A tryptophan on a helix, flanked by nonpolar residues and glutamates, marks this site on a DUF2442 domain-containing protein from Sphingobium. The binder is an antibody Fv. All structures and binding outcomes here are computational estimates; none has been measured.

Target sequence: MFVNARICDVTFAGRQVQFELADDRIVIVPLEWFPILALSPAGDREVYQIEDDGRAVVWPRLGERITVDGILLTRTPPGFGDCDG

Starting binder: VH: QVQLQQSGPRLVRPSQTLSLTCAISGDSISSETSYWSWIRQSPSRGLEWLGRTTVGFFERNDYAVSVKSRITVNPDTSRNQFTLQLNSVTPEDTALYYCARSVGSTDEGVGFAFDYWGQGTLVTVSS VL: QSALTQPASVSGSPGQSITISCTGTSSDVGLWTGVNWYQQHPDKAPKVLLYEVDKRPSGVSSRFSGSKSGNTASLTISGLQAEDQADYHCSSLMPGNYEVFGGGTKLTVL

The two are predicted to dock like this:
Amino acid sequence: MFVNARICDVTFAGRQVQFELADDRIVIVPLEWFPILALSPAGDREVYQIEDDGRAVVWPRLGERITVDGILLTRTPPGFGDCDG
Amino acid sequence: QVQLQQSGPRLVRPSQTLSLTCAISGDSISSETSYWSWIRQSPSRGLEWLGRTTVGFFERNDYAVSVKSRITVNPDTSRNQFTLQLNSVTPEDTALYYCARSVGSTDEGVGFAFDYWGQGTLVTVSS
Amino acid sequence: QSALTQPASVSGSPGQSITISCTGTSSDVGLWTGVNWYQQHPDKAPKVLLYEVDKRPSGVSSRFSGSKSGNTASLTISGLQAEDQADYHCSSLMPGNYEVFGGGTKLTVL
Repeated sequence: MFVNARICDVTFAGRQVQFELADDRIVIVPLEWFPILALSPAGDREVYQIEDDGRAVVWPRLGERITVDGILLTRTPPGFGDCDG
Repeated sequence: QVQLQQSGPRLVRPSQTLSLTCAISGDSISSETSYWSWIRQSPSRGLEWLGRTTVGFFERNDYAVSVKSRITVNPDTSRNQFTLQLNSVTPEDTALYYCARSVGSTDEGVGFAFDYWGQGTLVTVSS
Repeated sequence: QSALTQPASVSGSPGQSITISCTGTSSDVGLWTGVNWYQQHPDKAPKVLLYEVDKRPSGVSSRFSGSKSGNTASLTISGLQAEDQADYHCSSLMPGNYEVFGGGTKLTVL
């Protein structure tokens, strides 16, 4: 349960997007998990707003919204995990 | 290798729910980079994307505005399939229905284009 | 919502080059980054011809090329052949995570 998780920042590095949380955790996921972000020019995906007291990130021009609960409640197929990456 | 096999009724009466199933082989519905869509085609509207589901990294459904009040796309991970339910159909919903996959960029991918399509199911909505 | 406009039909003779346009109705970001092209022969599902404007999947002839200028993407078929007679569709992922298809273009090979 991630009741206190809050996003402070978003960084794009290569083919990854990184969500920095207020408790200093960094959630790193593949950019292709968000097709509209992956297909947009870098300048457009860098224009975002952190909303809902850090519980969501919104890209108004792209119509994308990513919640902290969404990125922390990911489903992992067999063979994927913290150690197998 | 990836195959999408559609099933479901071909005749539906007005006001009923259109239900179609797409069975997946050669891939998993829970694949982290795969997206599963329903697309229909009619002479008057051409190809029309209806909606998509993803269950690989976190569950999300996206629906076309034109149908979002009536549509549900449901994944079924235990059967490796997904379904379309379109409520309250009218004759204007008569179309050839396809399921289709899209994936993220890979060395062997096609970006987020629809790389595999089902065989198509012609659904007629008529009294 | 954004729409993609294609000519209803185009024609050409064997050996010629033809171009099919796909024009967005706004300057939305998605129109110029993710335009895909599909070829559809009668009674068949569409097949990916180009993706991300100008990229060709393995097995697609180099006679098919793509470009984009401003709010218009183009599919060019050079060395036109009889088997190129088909319907051609453009599509794009749009802001808001929905897909849009163009109205389709019927190519007739004379």

Binder residues carry HC or LC for heavy or light chain, while unprefixed residues belong to the target. Numbering runs sequentially along each chain. Initially, HC F57 rests against the tryptophan, W33, and LC L93 covers P35, I36 and L39. Each round modifies the incumbent, the best design so far.

Carrying HC T33F and HC G104L, the binder forms a stronger predicted interaction than the starting design, and both replacements are kept. The original small residues offer almost no contact. HC F33 now lies against P30, E32 and W33, and HC L104 against E32 and P35. The added nonpolar surface plausibly outweighs some packing lost elsewhere, though neither replacement can claim the credit alone.

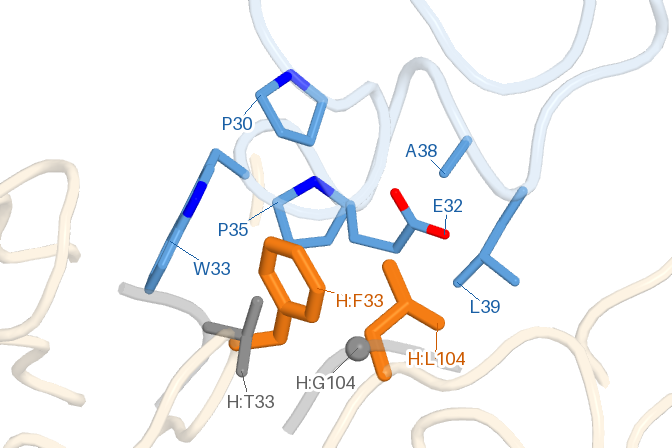
HC T33F and HC G104L near P30, E32, W33 and P35, with old side chains gray, new ones orange and target residues blue. The close-ups each come from a single predicted structure, whose polar contacts are dashed; the discussion ignores those that don't recur across predictions.

Incorporating HC Y35F and HC F57V should leave predicted affinity about the same, so the incumbent stays. HC F35 loses the hydrogen bond to the W33 backbone but still meets P35. HC V57 keeps W33 while releasing T74 and T76. The surrendered contacts appear dispensable here.

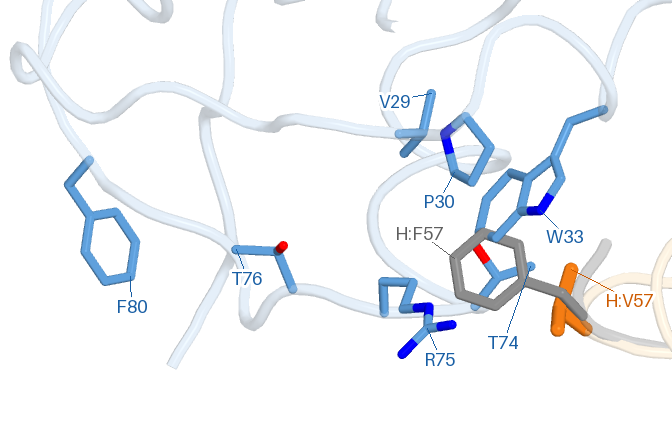
HC F57V beside W33, T74 and T76.

It would seem that LC M94A leaves modelled affinity where it was, and it is not kept. Methionine and alanine both merely graze I36, which may explain the indifference despite a few new contacts elsewhere.

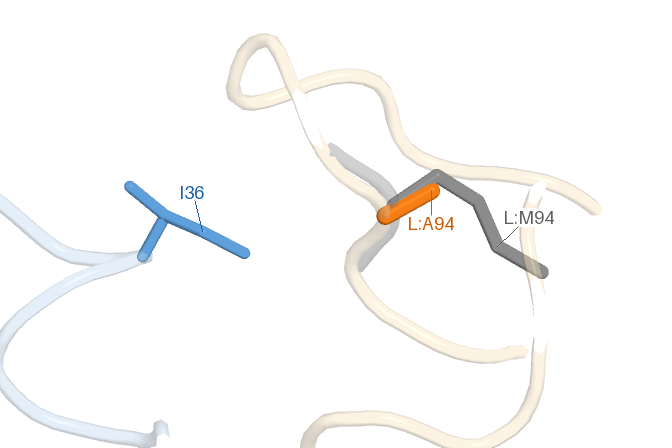
LC M94A next to I36.

With HC F33R and HC F57Y, binding is expected to decrease relative to the incumbent. The arginine retains E32 but loses P30 and W33, while the tyrosine holds only W33. Although E32 is acidic, no salt bridge appears, suggesting that a ring serves this patch better than a positive charge.

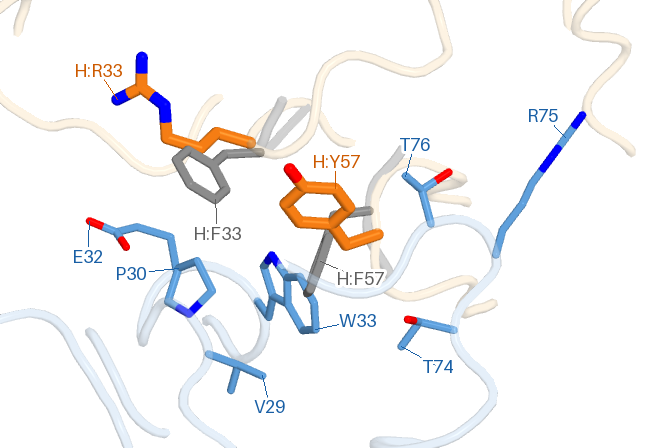
HC F33R and HC F57Y around P30, E32 and W33.

The variant with HC S34T and LC L93S probably binds far worse, by prediction. The first replacement removes only a faint touch on W33. The second gives up leucine's packing against P35 and I36, leaving a small polar group facing nonpolar surface, and is the likelier cause.

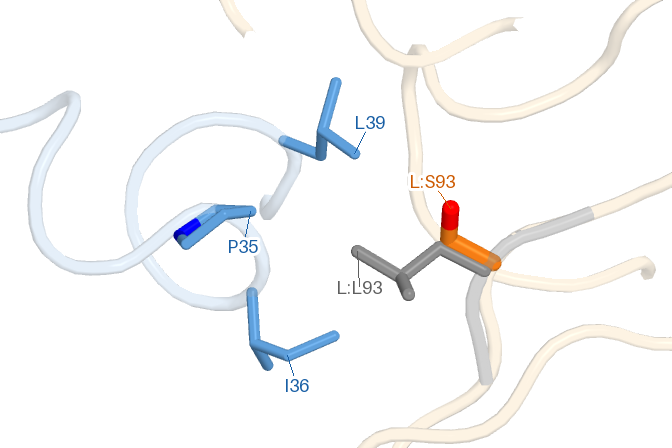
LC L93S facing P35, I36 and L39.

Carrying HC F57G and LC W32L, the binder forms a stronger computed interaction and becomes the incumbent. Both positions shed contacts: HC G57 only brushes W33 and T74, and LC L32 lets go of S40 and P41. Meanwhile, HC F58 gains I66 and I71. Glycine may free the loop to seat this neighbouring ring more deeply, although the pairing prevents a firm assignment.

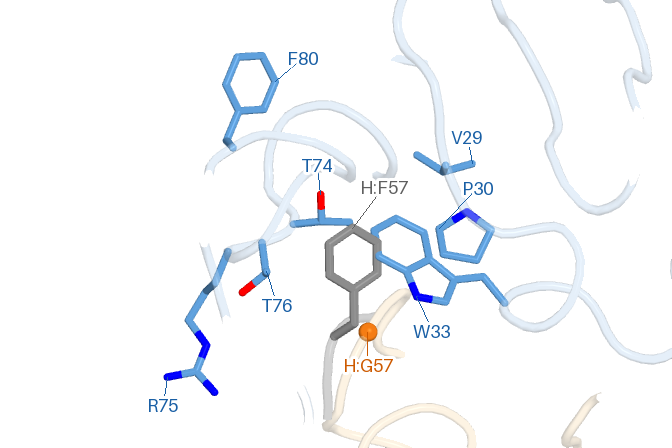
HC F57G near W33, T74 and T76.

Incorporating HC E32S and HC G57F is predicted to reduce affinity. The serine trades slight contact with P30 and W33 for slight contact with F80. The restored phenylalanine spreads over W33, R75, T76, P77 and F80, yet HC F58 loses I66 and I71. A broader footprint need not be a better one.

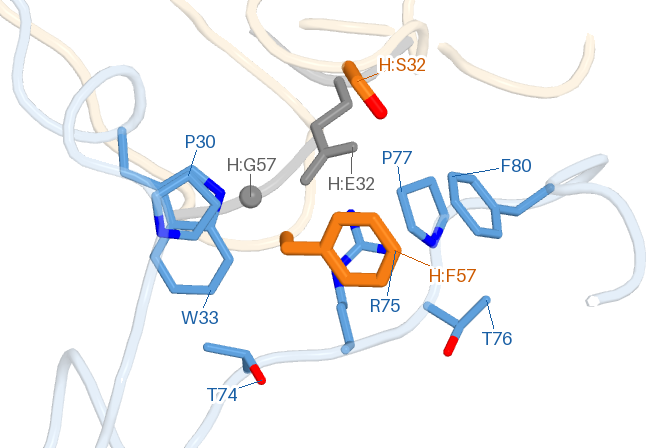
HC E32S and HC G57F with W33, R75, T76 and F80.

It would seem that HC F33Y leaves computed affinity about level, and the incumbent stands. Tyrosine covers P30, E32 and W33 just as phenylalanine does, so the shared ring is probably what matters.

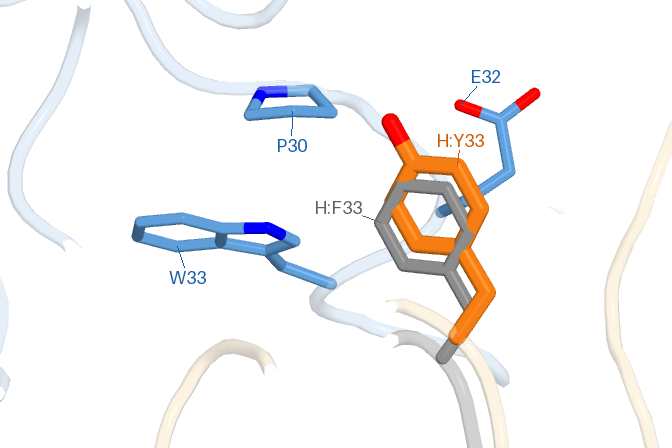
HC F33Y against P30, E32 and W33.

Once HC F58R and LC M94H are introduced, binding is expected to decrease sharply. The arginine keeps W33 and F34 and forms a salt bridge with E64, but abandons I66, G70 and I71. The histidine, like methionine, hardly reaches I36. A new charge pair seems poor compensation for uncovering a hydrophobic patch.

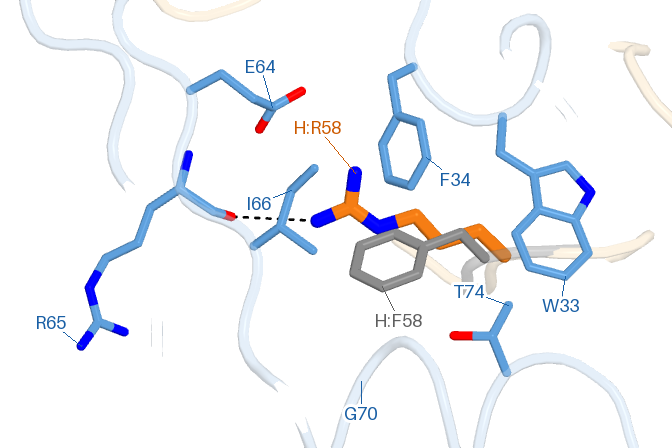
HC F58R among W33, F34, E64, I66 and G70.

The LC T33L variant probably binds about equally in the model and is set aside. Leucine turns a glancing contact with L39 into packing on L39 and S40. The contacts do not explain why this brings no gain.

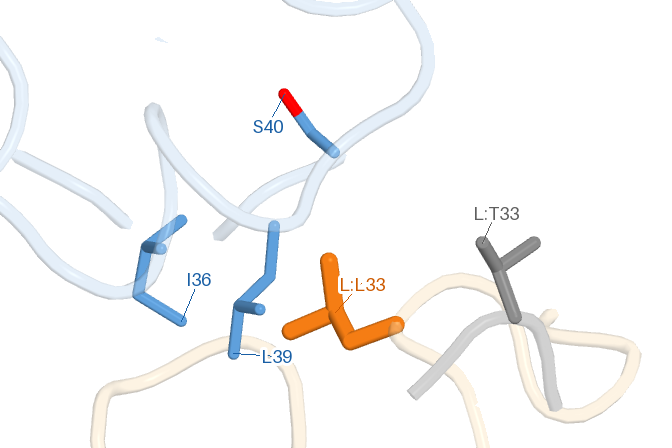
LC T33L near I36, L39 and S40, with the old binder laid onto the new pose.

Carrying HC Y35F and LC L93D, the binder forms a weaker predicted interaction than the incumbent. HC F35 cannot hydrogen-bond to the backbone of E32 and W33, and LC D93 withdraws from P35 and I36, only skimming L39. Since HC Y35F is tolerated in an earlier pairing, suspicion falls on placing a charge against nonpolar surface.

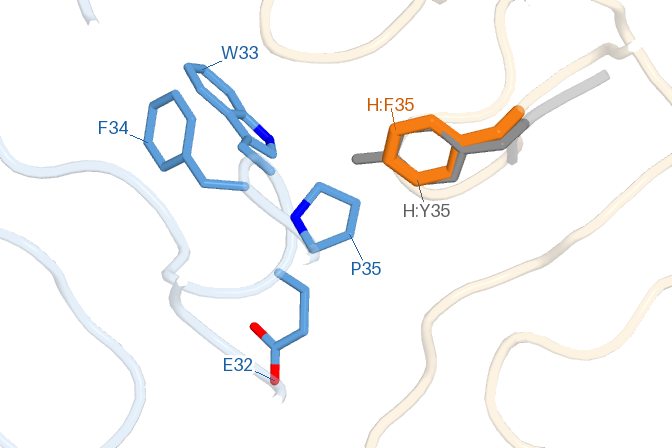
HC Y35F beside E32, W33 and P35.

Incorporating HC G57F and LC M94A should not appreciably alter predicted affinity, and neither is kept. The alanine remains marginal at I36. HC F57 gains packing and a backbone hydrogen bond with R75, while HC F58 again loses I66 and I71, perhaps an even trade. The earlier decline with HC G57F may therefore owe something to HC E32S.

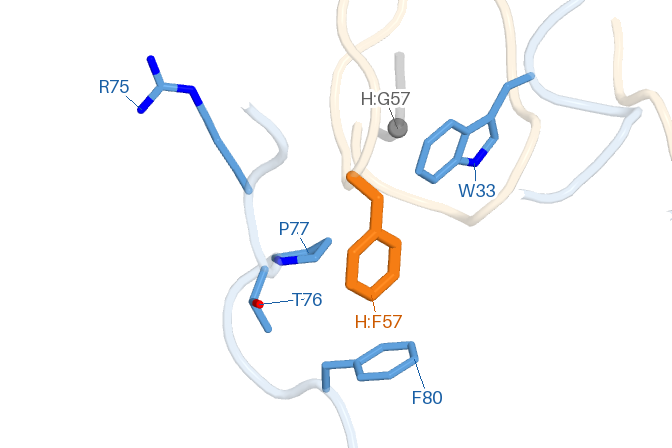
HC G57F alongside W33, R75, T76, P77 and F80.

It would seem that HC F33H with HC G57L leaves modelled affinity far lower. The smaller, more polar histidine holds E32 but loses P30 and W33. HC L57 engages W33 and R75, while HC F58 slips off I66. Disturbing both aromatic contacts at once could account for the large drop.

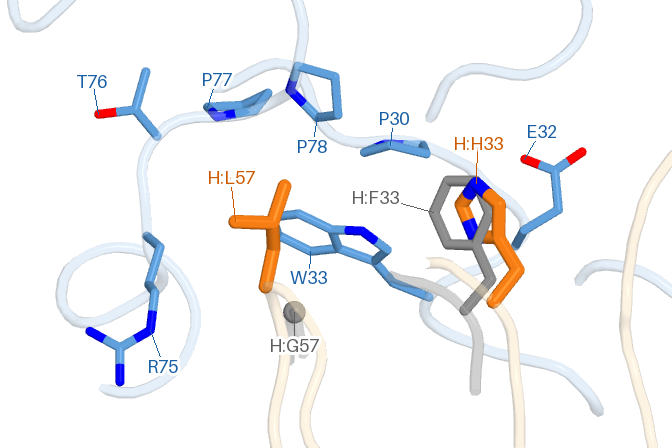
HC F33H and HC G57L near P30, E32, W33 and R75.

With HC F33E and LC N97M, binding is expected to fall steeply. The glutamate replaces ring packing with a negative charge close to E32. The methionine lies on P35 and I36 but forfeits asparagine's hydrogen bond to E64. The pose shifts, and HC Y35 loses its backbone hydrogen bonds. Repulsion and lost polar anchoring may both contribute.

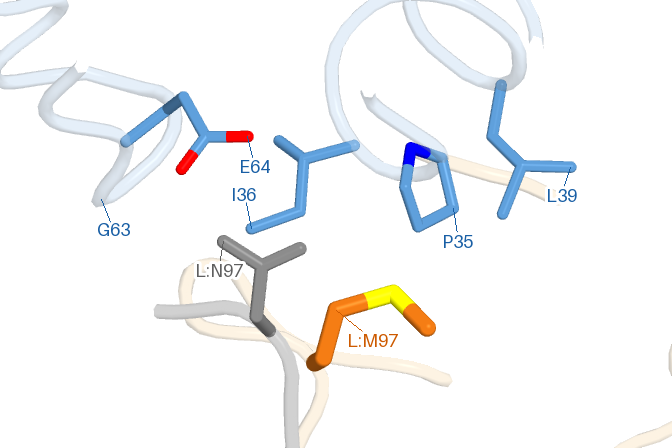
LC N97M with P35, I36 and E64.

The HC E59P variant probably binds better, by computation, and becomes the incumbent. The glutamate has no lasting contact and the proline only grazes T74, though HC E32 now settles against W33. Direct contacts explain little; proline may stiffen the loop that presents HC F58.

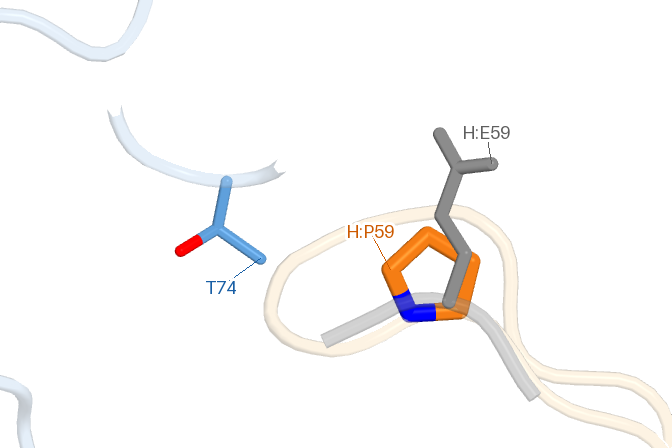
HC E59P next to T74.

Carrying HC F33G and HC F58Y, the binder forms a weaker modelled interaction than the incumbent. Glycine leaves P30, E32 and W33 without their partner ring. The tyrosine preserves most of phenylalanine's packing and adds hydrogen bonds to T67, so the missing HC F33 is the more plausible cost.

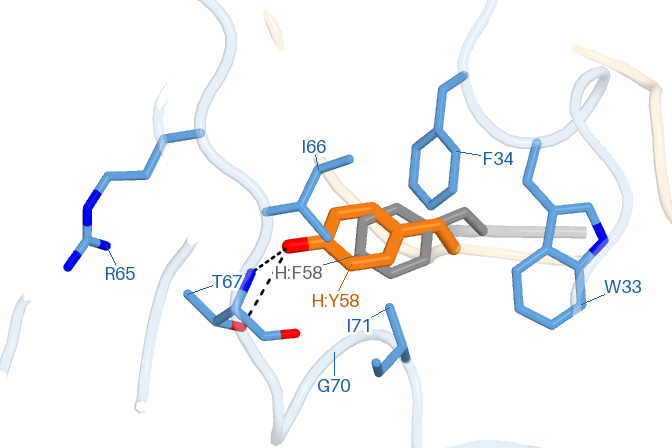
HC F58Y among W33, F34, I66, T67 and I71.

Incorporating HC R60F and LC G96Q is predicted to reduce affinity greatly. HC F60 loses the salt bridge to E64 and scarcely reaches G70. LC Q96 keeps the backbone hydrogen bond with L62 and adds contact with G63. The broken charge pair is the obvious suspect, but replacing a loop glycine could also introduce strain.

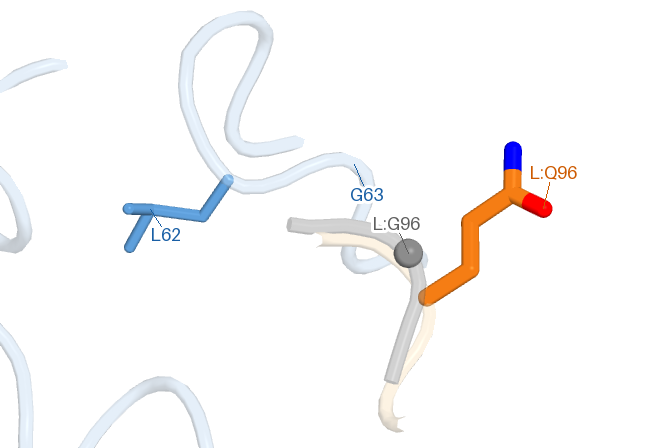
LC G96Q beside L62 and G63.

The best design overall carries HC T33F, HC F57G, HC E59P, HC G104L and LC W32L. It is predicted to bind far better than the start, with a confidently modelled interface.

Final binder: VH: QVQLQQSGPRLVRPSQTLSLTCAISGDSISSEFSYWSWIRQSPSRGLEWLGRTTVGGFPRNDYAVSVKSRITVNPDTSRNQFTLQLNSVTPEDTALYYCARSVLSTDEGVGFAFDYWGQGTLVTVSS VL: QSALTQPASVSGSPGQSITISCTGTSSDVGLLTGVNWYQQHPDKAPKVLLYEVDKRPSGVSSRFSGSKSGNTASLTISGLQAEDQADYHCSSLMPGNYEVFGGGTKLTVL

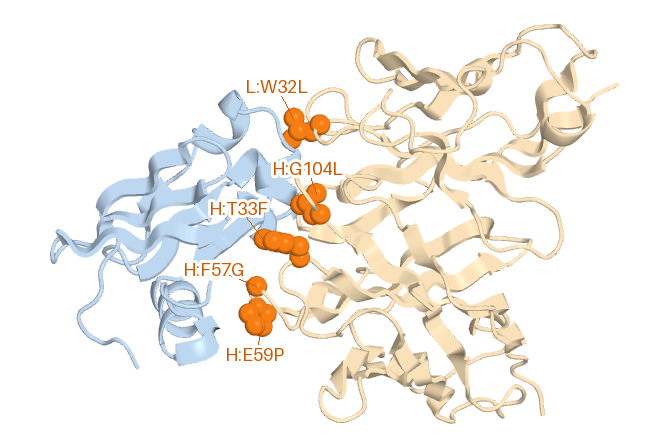
The final complex, with the target pale blue, the binder pale orange and side chains that differ from the start as orange spheres.

For this target, the predictions favor nonpolar coverage around W33 and P35. That means phenylalanine or tyrosine at HC 33 over P30, E32 and W33, an aromatic ring at HC 58 reaching I66 and I71, and leucines at LC 93 and HC 104 against P35. Glycine and proline flanking HC F58 suit its loop. Polar contacts border this patch, with HC R60 and LC N97 engaging E64 and LC G96 bonding to the L62 backbone.

Although much of the evidence comes from paired replacements, the predictions argue against charge, histidine or glycine at HC 33, arginine at HC 58, polar residues at LC 93, and removing the partners of E64. Extra bulk at HC 57 or LC 33 adds contacts without an evident gain in predicted binding.